# Sequence changes at a nanobody interface with aspartate 1-decarboxylase

The target was aspartate 1-decarboxylase from Actinomycetota, possibly a single domain of it.

Target sequence: MRRYVRAKIHGLRVTQSALRYHGSVGVDEELLKAADIDHFEQVDVVNLNTGDRWQTYAIPAGKGQFCLNGGSARLGCVGDECLIIVYGYSERFEGARVLMLGAENEVIDSFDYKDGVPGHKS

Starting nanobody: QVQLQESGGGLVQAGESLRLSCAASGGTSSLDAMGWFRQAPGKEREFVASIDLLSGDTYAMDFVKGRFTISRDNSKNTLYLQMNSLKPEDTAVYYCAAVGATEVGGQFEVNLYWGQGTQVTVSS

In silico complex, binder last:
């Protein structure tokens, strides 16, 4: 079994920070559904403004929301742009779902990677 | 080494209630959140409800909102799911889950634990 990227969400803008929560990231439930990310699933988060990358778990949040909770709240500020990466295990690459977000955390484009070519639409 | 043990499942009639319990043991101080998932025959496992163990905030999916209530008893490390107004479509194996994210050397380790499940069957 090999570890391959399974999903990516680009352009996530932080909308809230909540120190009085255990360490998680809250993600608009429709984005989780669109990227096939389950509740409590481990995610990698990259903050493009700070360069930080960390692992945490996902929980649902309201429409347009991206929340840094607990320890994650120390790794970014409201307005920062982040990337979420999710991995899966398989014998070979089976493609990856990619979401591209606009300024309101709405999906403005989505596509599947195929054969490791970034931006290749299905 | 977190261990989760569900109980309280059974056979009931539509409109009746059940309360599921999940006893947590082992390194429970590292847990951040607990929740319930369910899996009906031939379907994928689906999230039902969760509680954040620090804030006490709860979240429940729309298909159970107003009918199911998640709660906990901190003195017994026990998670509950009160299921009211049960419907045949609520028939499933219900799983307790717990998750913790612990910082180690500037990185987080995420651990997800599952119980063995308890069967709930709702007859019409």
């Amino acid at each position: 079994m090999r570890r391959y990227v399974r999903a990516k969400i680009h352009g996530l803008r932080v909308t809230q920070s909540a120190l009085r929560y255990h360490g998680s990231v809250g993600v608009d439930e429709e984005l989780l559904k669109a990227a096939d990310i389950d509740h409590f699933e481990q995610v990698d988060v990259v903050n493009l403004n700070t360069g930080d990358r960390w692992q945490t778990y996902a929980i649902p949040a309201g429409k347009g929301q991206f929340c840094l909770n607990g320890g994650s709240a120390r790794l970014g500020c409201v307005g920062d742009e982040c990337l979420i990466i999710v991995y899966g295990y398989s014998e070979r690459f089976e493609g990856a779902r990619v979401l591209m977000l606009g300024a309101e955390n709405e999906v403005i484009d989505s596509f599947d990677y195929k054969d490791g070519v970034p931006g290749h639409k299905s | 080494q977190v261990q989760l043990q569900e109980s309280g499942g059974g056979l009931v009639q539509a409109g009746e209630s059940l309360r599921l319990s999940c006893a947590a043991s082992g390194g429970t101080s590292s847990l951040d959140a607990m929740g319930w998932f369910r899996q009906a025959p031939g379907k994928e496992r689906e999230f039902v409800a969760s509680i954040d163990l620090l804030s006490g905030d709860t979240y429940a999916m729309d298909f159970v909102k107003g009918r199911f209530t998640i709660s906990r008893d901190n003195s017994k490390n026990t998670l509950y799911l009160q299921m009211n107004s049960l419907k045949p479509e609520d028939t499933a194996v219900y799983y307790c889950a717990a998750v913790g994210a612990t910082e180690v050397g500037g990185q987080f380790e995420v651990n997800l634990y599952w119980g063995q499940g308890t069967q709930v069957t709702v007859s019409s």

The structures and the effects on binding described here were all computed by a predictive model; they are reasonable estimates, not measurements.

## CDR1 and CDR2 beside Tyr21 and His22

The first candidate carried two mutations, Asp32Ile and Ser55Leu. Predicted affinity class for the pair: strongly compromised, so the starting design remained the parent. Asp32 lies in CDR1 (residues are counted sequentially along each chain), where its side chain hydrogen-bonded to target His22 and packed against His22 and Tyr57. Ser55, in CDR2, rested on target Tyr21. Neither replacement could be placed with confidence, so no new contacts can be described. A plausible reason is that both mutations put greasy side chains where polar ones had faced a partly polar surface. The pair was tested together, and the harm cannot be assigned to either one.

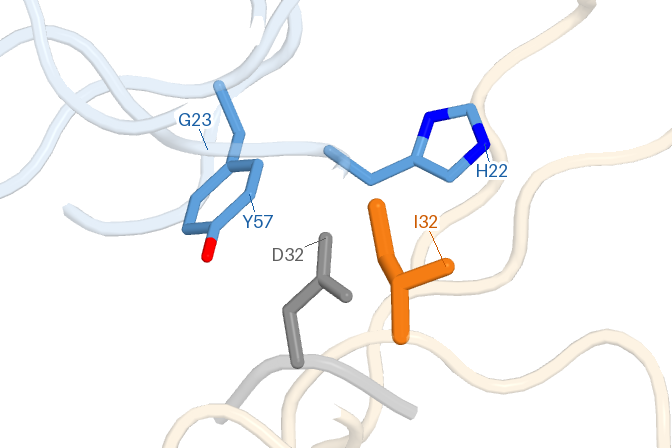
Close-up of Asp32Ile, with the old side chain in gray, the new one in orange and target residues His22, Gly23 and Tyr57 in blue. Only one of the repeated predictions is pictured each time, with dashes for its possible hydrogen bonds; only those that persist from model to model count as bonds in the text.

## CDR3 against Phe40 and Tyr57

The next candidate carried Leu112Asn, near the end of CDR3. The mutation was predicted to be neutral for binding, and the parent was kept. Leu112 had packed against target Phe40. Asn112 stayed with the same residue but met it differently, its side chain hydrogen-bonding to the backbone of Phe40. Elsewhere, binder Phe47 gained a contact with target Pro60 and Tyr59 one with Ala61, while Phe108 lost its contacts with Trp54 and Gly71. The new polar contact may have made up for the lost greasy one.

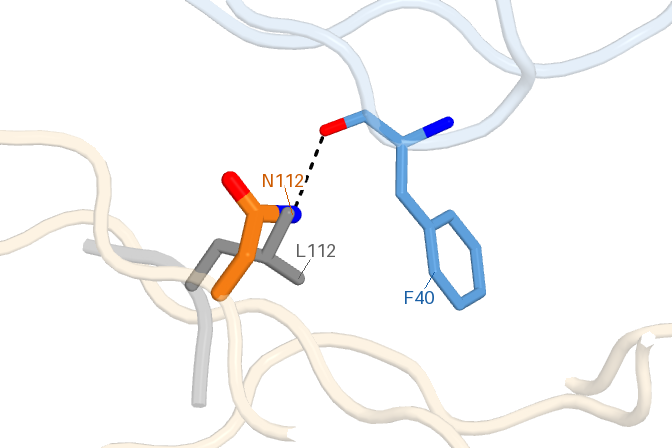
Close-up of Leu112Asn, with target residue Phe40.

Ala101Val, also in CDR3, was tried next. Our model estimated that this mutation did not change binding, and the parent again stood. Ala101 had packed on target Tyr57, and Val101 did the same. Around it, Ala33 gained a contact with Tyr57 and Phe47 one with Pro60, while Leu54 lost Arg20 and Phe108 lost Gly71. Valine is only modestly larger than alanine and equally nonpolar, which fits the small effect.

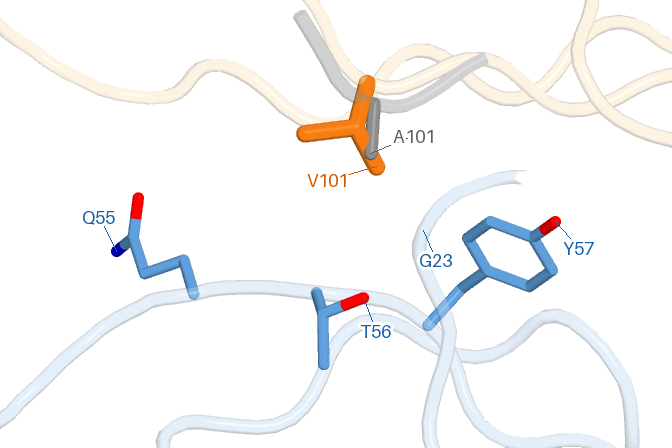
Close-up of Ala101Val, with target residues Gly23, Gln55, Thr56 and Tyr57.

Position 112 was then revisited with Leu112Phe. Relative to the parent, this mutation was predicted to be detrimental to binding the target, and it was not carried forward. Phe112 still packed on target Phe40, as Leu112 had. Other contacts moved: Tyr59 gained His39, but Asp57 lost both its hydrogen bond to Tyr21 and its packing there, and Met61 lost Glu29. The larger aromatic ring may have crowded its surroundings, although the contact with Phe40 itself gives no sign of it.

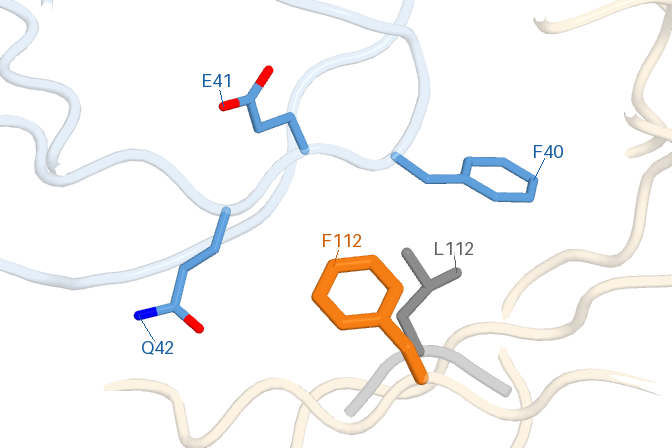
Close-up of Leu112Phe, with target residues Phe40, Glu41 and Gln42.

## CDR2 position 52 together with CDR3 position 101

One candidate combined Asp52Ser with Ala101Val. It was predicted to bind the target more tightly than the parent, and it became the new parent. In CDR2, Asp52 had packed on target Tyr21, and its side chain had hydrogen-bonded to the backbone of His22. Ser52 did little more than graze Tyr21. Val101 kept the contact with Tyr57. Asp32 gained a hydrogen bond to Tyr57 and Tyr59 a contact with His39, whereas Asp57 lost its hydrogen bond and packing on Tyr21.

Since Ala101Val alone had made no difference in the same parent, the gain probably depended on Asp52Ser, though that mutation was not tested by itself. The direct contacts at position 52 became weaker, so they do not explain the result. One possible reason is charge: an acidic side chain costs more to strip of water at an interface than a neutral one.

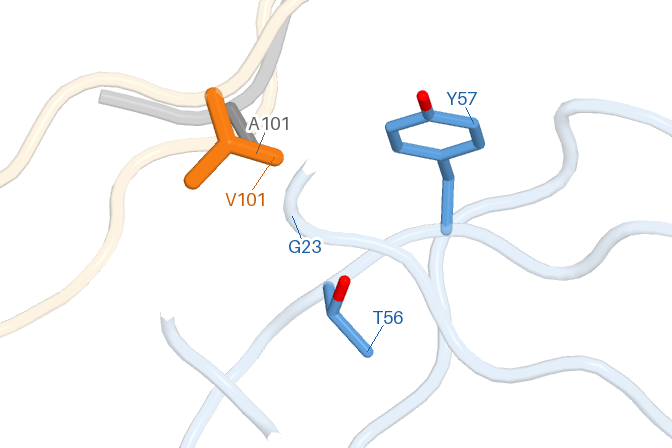
Close-up of Ala101Val in the candidate that also carried Asp52Ser, with target residues Gly23, Thr56 and Tyr57.

## Ala97, Phe108 and Tyr59

Ala97Lys and Phe108Leu, both in CDR3, were introduced together. Predicted affinity class for this candidate: severely compromised. The parent was retained. Ala97 had packed on target Phe40, while Phe108 had covered Trp54, Gly71 and Leu75. Neither new side chain could be placed with confidence. Lysine brings length and a positive charge to a spot held by a very small nonpolar residue, and leucine lacks the aromatic ring that phenylalanine had offered to Trp54. Either change could plausibly do harm, and this candidate does not separate them.

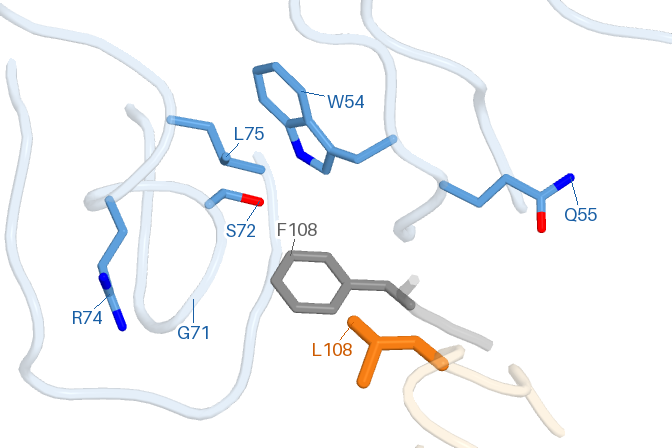
Close-up of Phe108Leu, with target residues Trp54, Gln55, Gly71, Ser72, Arg74 and Leu75.

Tyr59Leu, in CDR2, came next. The mutation was predicted to be unfavorable for binding, and the parent did not change. Tyr59 had hydrogen-bonded to target Glu29 and packed on His39 and Pro60. Leu59 kept only Pro60. Leucine is nonpolar and cannot replace the hydrogen bond, and it is smaller than tyrosine, which probably accounts for the lost reach.

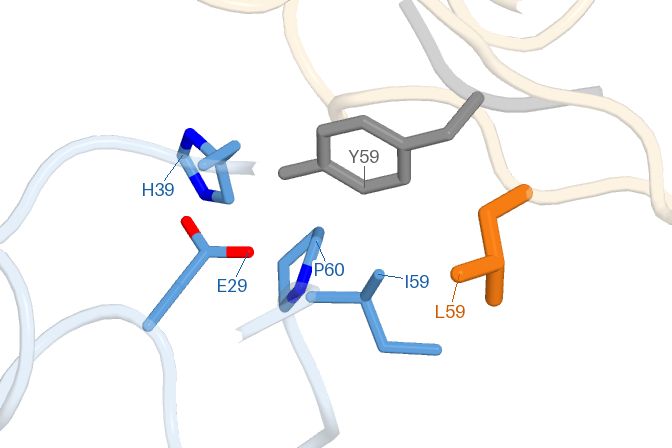
Close-up of Tyr59Leu, with target residues Glu29, His39, Ile59 and Pro60.

Ala97 was then changed on its own, to valine. Our model estimated that Ala97Val greatly diminished binding, and the parent stayed in place. Val97 packed on target Phe40 just as Ala97 had, and the Asp32 side chain even gained a hydrogen bond to the backbone of Gly23. The contacts therefore do not show what went wrong. Because valine differs from alanine mainly in size, the likeliest inference is that there is little spare room here.

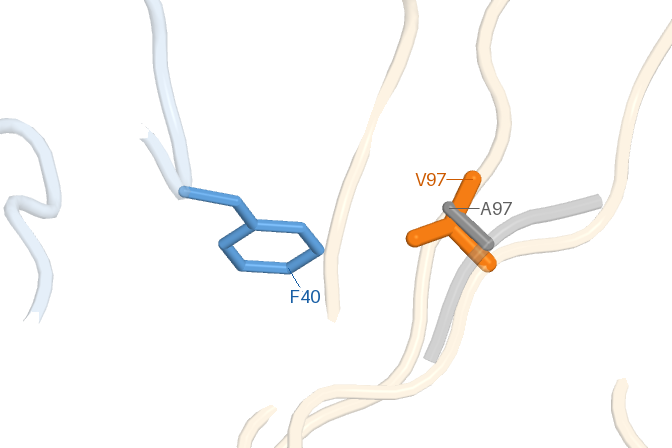
Close-up of Ala97Val, with target residue Phe40.

## CDR1 position 30 and CDR2 position 52

Another candidate paired Ser30Gly in CDR1 with Ser52Gln in CDR2. Relative to the parent, the pair was predicted to be beneficial for binding the target, and it became the new parent. Position 30 had no steady target contact before or after. Ser52 had brushed Tyr21; Gln52 instead lay lightly against Tyr57 and Ile59. These slight contacts do not account for the gain. Glutamine's longer, uncharged side chain may simply suit the site, but the two mutations were not tested apart.

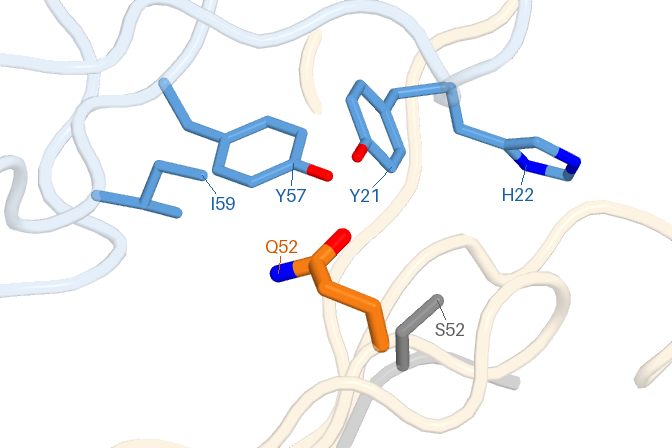
Close-up of Ser52Gln, with target residues Tyr21, His22, Tyr57 and Ile59.

## Tyr59 and Val99

Tyr59His was combined with Val99Leu in CDR3. The candidate was predicted to bind the target much more loosely than the parent, which was therefore kept. In this parent Tyr59 packed on target His39 and Pro60; His59 held on to Pro60 alone. Leu99 preserved both contacts of Val99, with Phe40 and Tyr57. The visible loss thus lay at position 59, where the smaller histidine ring may have reached less of the target. Even so, added bulk at position 99 cannot be excluded as a cause.

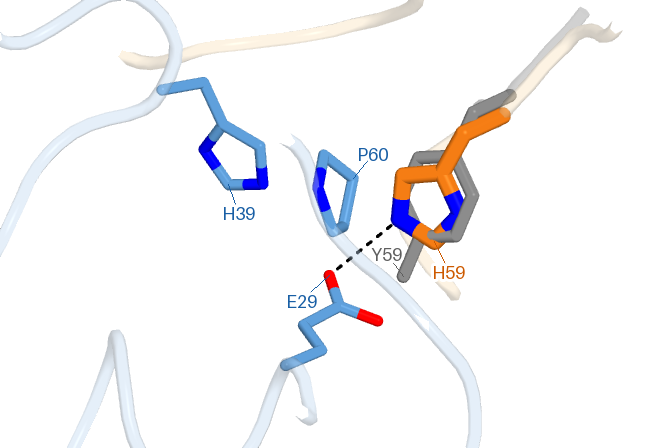
Close-up of Tyr59His, with target residues Glu29, His39 and Pro60.

## Gly35, Asp57 and the surface around Phe40

Gly35Phe in CDR1 and Asp57Pro in CDR2 were tried as a pair. Predicted affinity class for the candidate: severely compromised, and the parent was unchanged. Gly35 had only skimmed target Phe40, and Asp57 had only skimmed Tyr21. Phe35 packed on Phe40, Ile59 and Pro60, and Pro57 on Gln16, but the whole binder shifted on the target. Phe47 gained Glu29 and Pro60 and lost His39, and Leu54 gained Arg20. Asp32 lost its packing on Tyr57, and Ala33 lost Phe40. A large ring replacing a residue with no side chain may have forced the shift, although the part played by Asp57Pro is unknown.

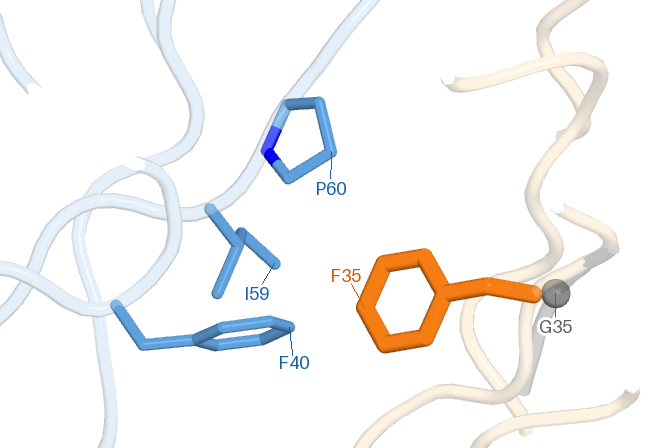
Close-up of Gly35Phe, with the old binder laid onto the new pose and target residues Phe40, Ile59 and Pro60.

Ala97Phe tested position 97 again. The mutation was predicted to be highly unfavorable for binding, and the parent was retained. Phe97 still packed on target Phe40. Binder Phe47 also gained Phe40, Tyr59 gained a hydrogen bond to Glu29, and Met61 gained His39, but Phe37 and Leu112 both lost their contacts with Phe40. The large ring probably displaced neighbors that had shared this surface.

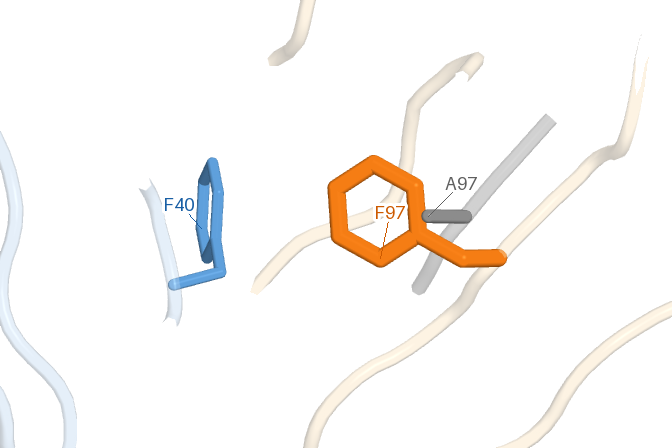
Close-up of Ala97Phe, with target residue Phe40.

## CDR1 position 32 and CDR2 position 54

The next candidate carried Asp32Ser and Leu54Thr. Our model estimated that the pair diminished binding, so the parent remained. Asp32 had hydrogen-bonded to both His22 and Tyr57 of the target and packed on both. Ser32 kept its packing on His22 and its hydrogen bond to Tyr57. Leu54 had no steady contact in this parent, whereas Thr54 hydrogen-bonded to His22. Ala33 also gained Tyr57, and Asp57 a hydrogen bond to Tyr21. With contacts both gained and lost, the interface does not explain the decline, nor can it be assigned to one mutation.

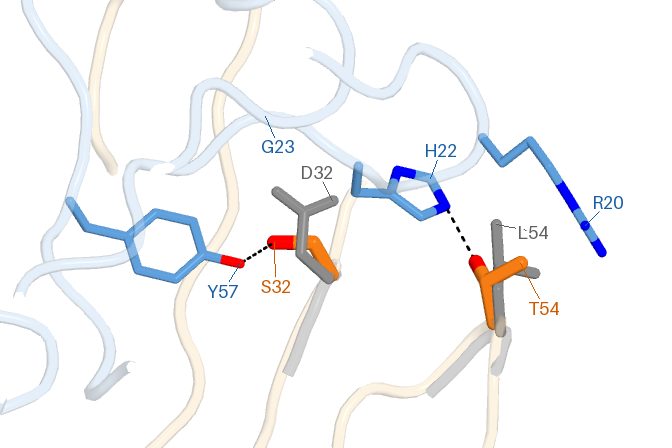
Close-up of Asp32Ser and Leu54Thr, with target residues Arg20, His22, Gly23 and Tyr57.

Asp32Gly was then tried alone. Relative to the parent, it was predicted to be beneficial for binding the target, and it became the new parent. The hydrogen bonds and packing of Asp32 on His22 and Tyr57 gave way to the faintest touch from Gly32. The gain therefore came despite lost contacts. Removing a charge that is costly to strip of water is one possible reason. Asp32Ser had removed the same charge, but alongside Leu54Thr, so it neither confirms nor refutes the idea.

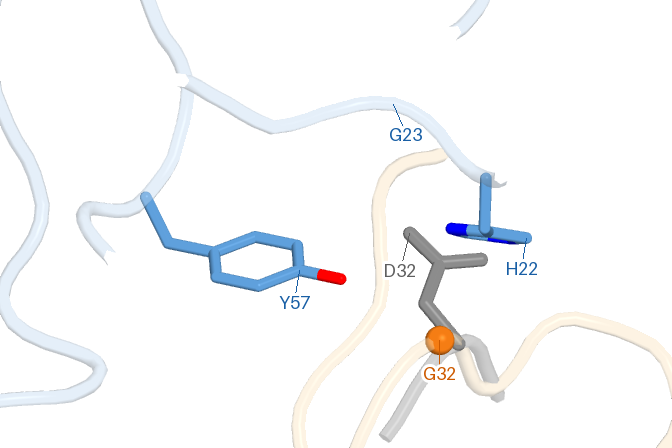
Close-up of Asp32Gly, with target residues His22, Gly23 and Tyr57.

## Gly35 and Val101

Gly35Leu and Val101Tyr were introduced together. This candidate was predicted to bind the target far more loosely than the parent, and it was not carried forward. Gly35 had barely met target Phe40, while Val101 had packed on Gly23 and Tyr57. Neither new side chain could be placed with confidence. Both mutations added considerable bulk, which is the likeliest common problem, but their effects cannot be separated.

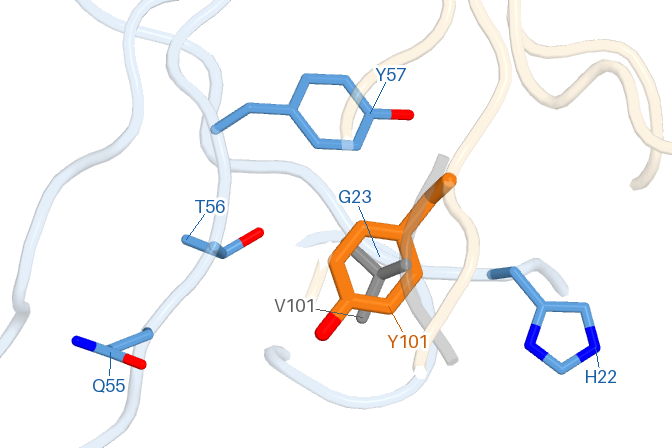
Close-up of Val101Tyr, with target residues His22, Gly23, Gln55, Thr56 and Tyr57.

## The complete interface

The best design overall was the Asp32Gly candidate. It differed from the starting nanobody by Ser30Gly, Asp32Gly, Asp52Gln and Ala101Val, and was predicted to bind far better.

Final nanobody: QVQLQESGGGLVQAGESLRLSCAASGGTSGLGAMGWFRQAPGKEREFVASIQLLSGDTYAMDFVKGRFTISRDNSKNTLYLQMNSLKPEDTAVYYCAAVGVTEVGGQFEVNLYWGQGTQVTVSS

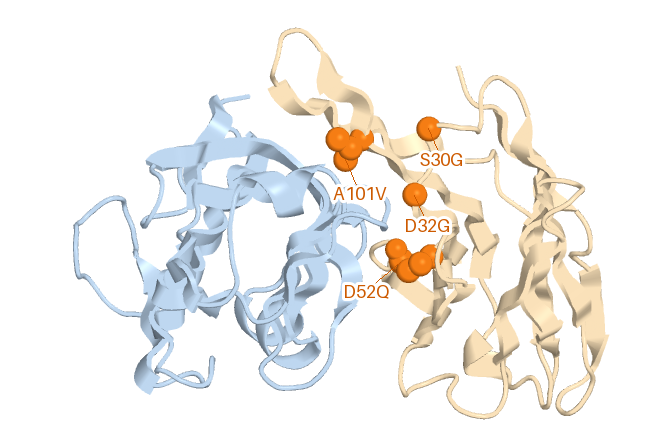
The whole final complex, with the target in pale blue, the binder in pale orange and the side chains that differ from the start as orange spheres.

## What this target wants from a binder

The predictions favor a compact, nonpolar center around target Phe40, where Ala33, Phe37, Ser50, Ala97, Val99 and Leu112 of the final binder meet. Position 97 should stay small: valine and phenylalanine were each strongly unfavorable alone, and lysine was too in a pair. Position 112 accepted leucine or asparagine about equally, but not the larger phenylalanine. Gly35 is best left alone, since both bulky replacements failed, though each had a partner mutation.

At the edges, Tyr59 appears valuable for its reach across Glu29, His39 and Pro60; leucine was worse alone, and histidine worse in a pair. An aromatic residue at 108 suits the surface of Trp54, Gly71 and Leu75, although its replacement was never tested separately. At 101, a small nonpolar side chain is enough to meet Tyr57.

Near Tyr21, His22 and Tyr57, the predictions favor glycine at 32 and an uncharged polar residue at 52, with the evidence at 52 coming only from combinations. The broader lesson is that more contacts did not reliably mean better predicted binding: here, fit and the removal of acidic side chains seemed to matter more.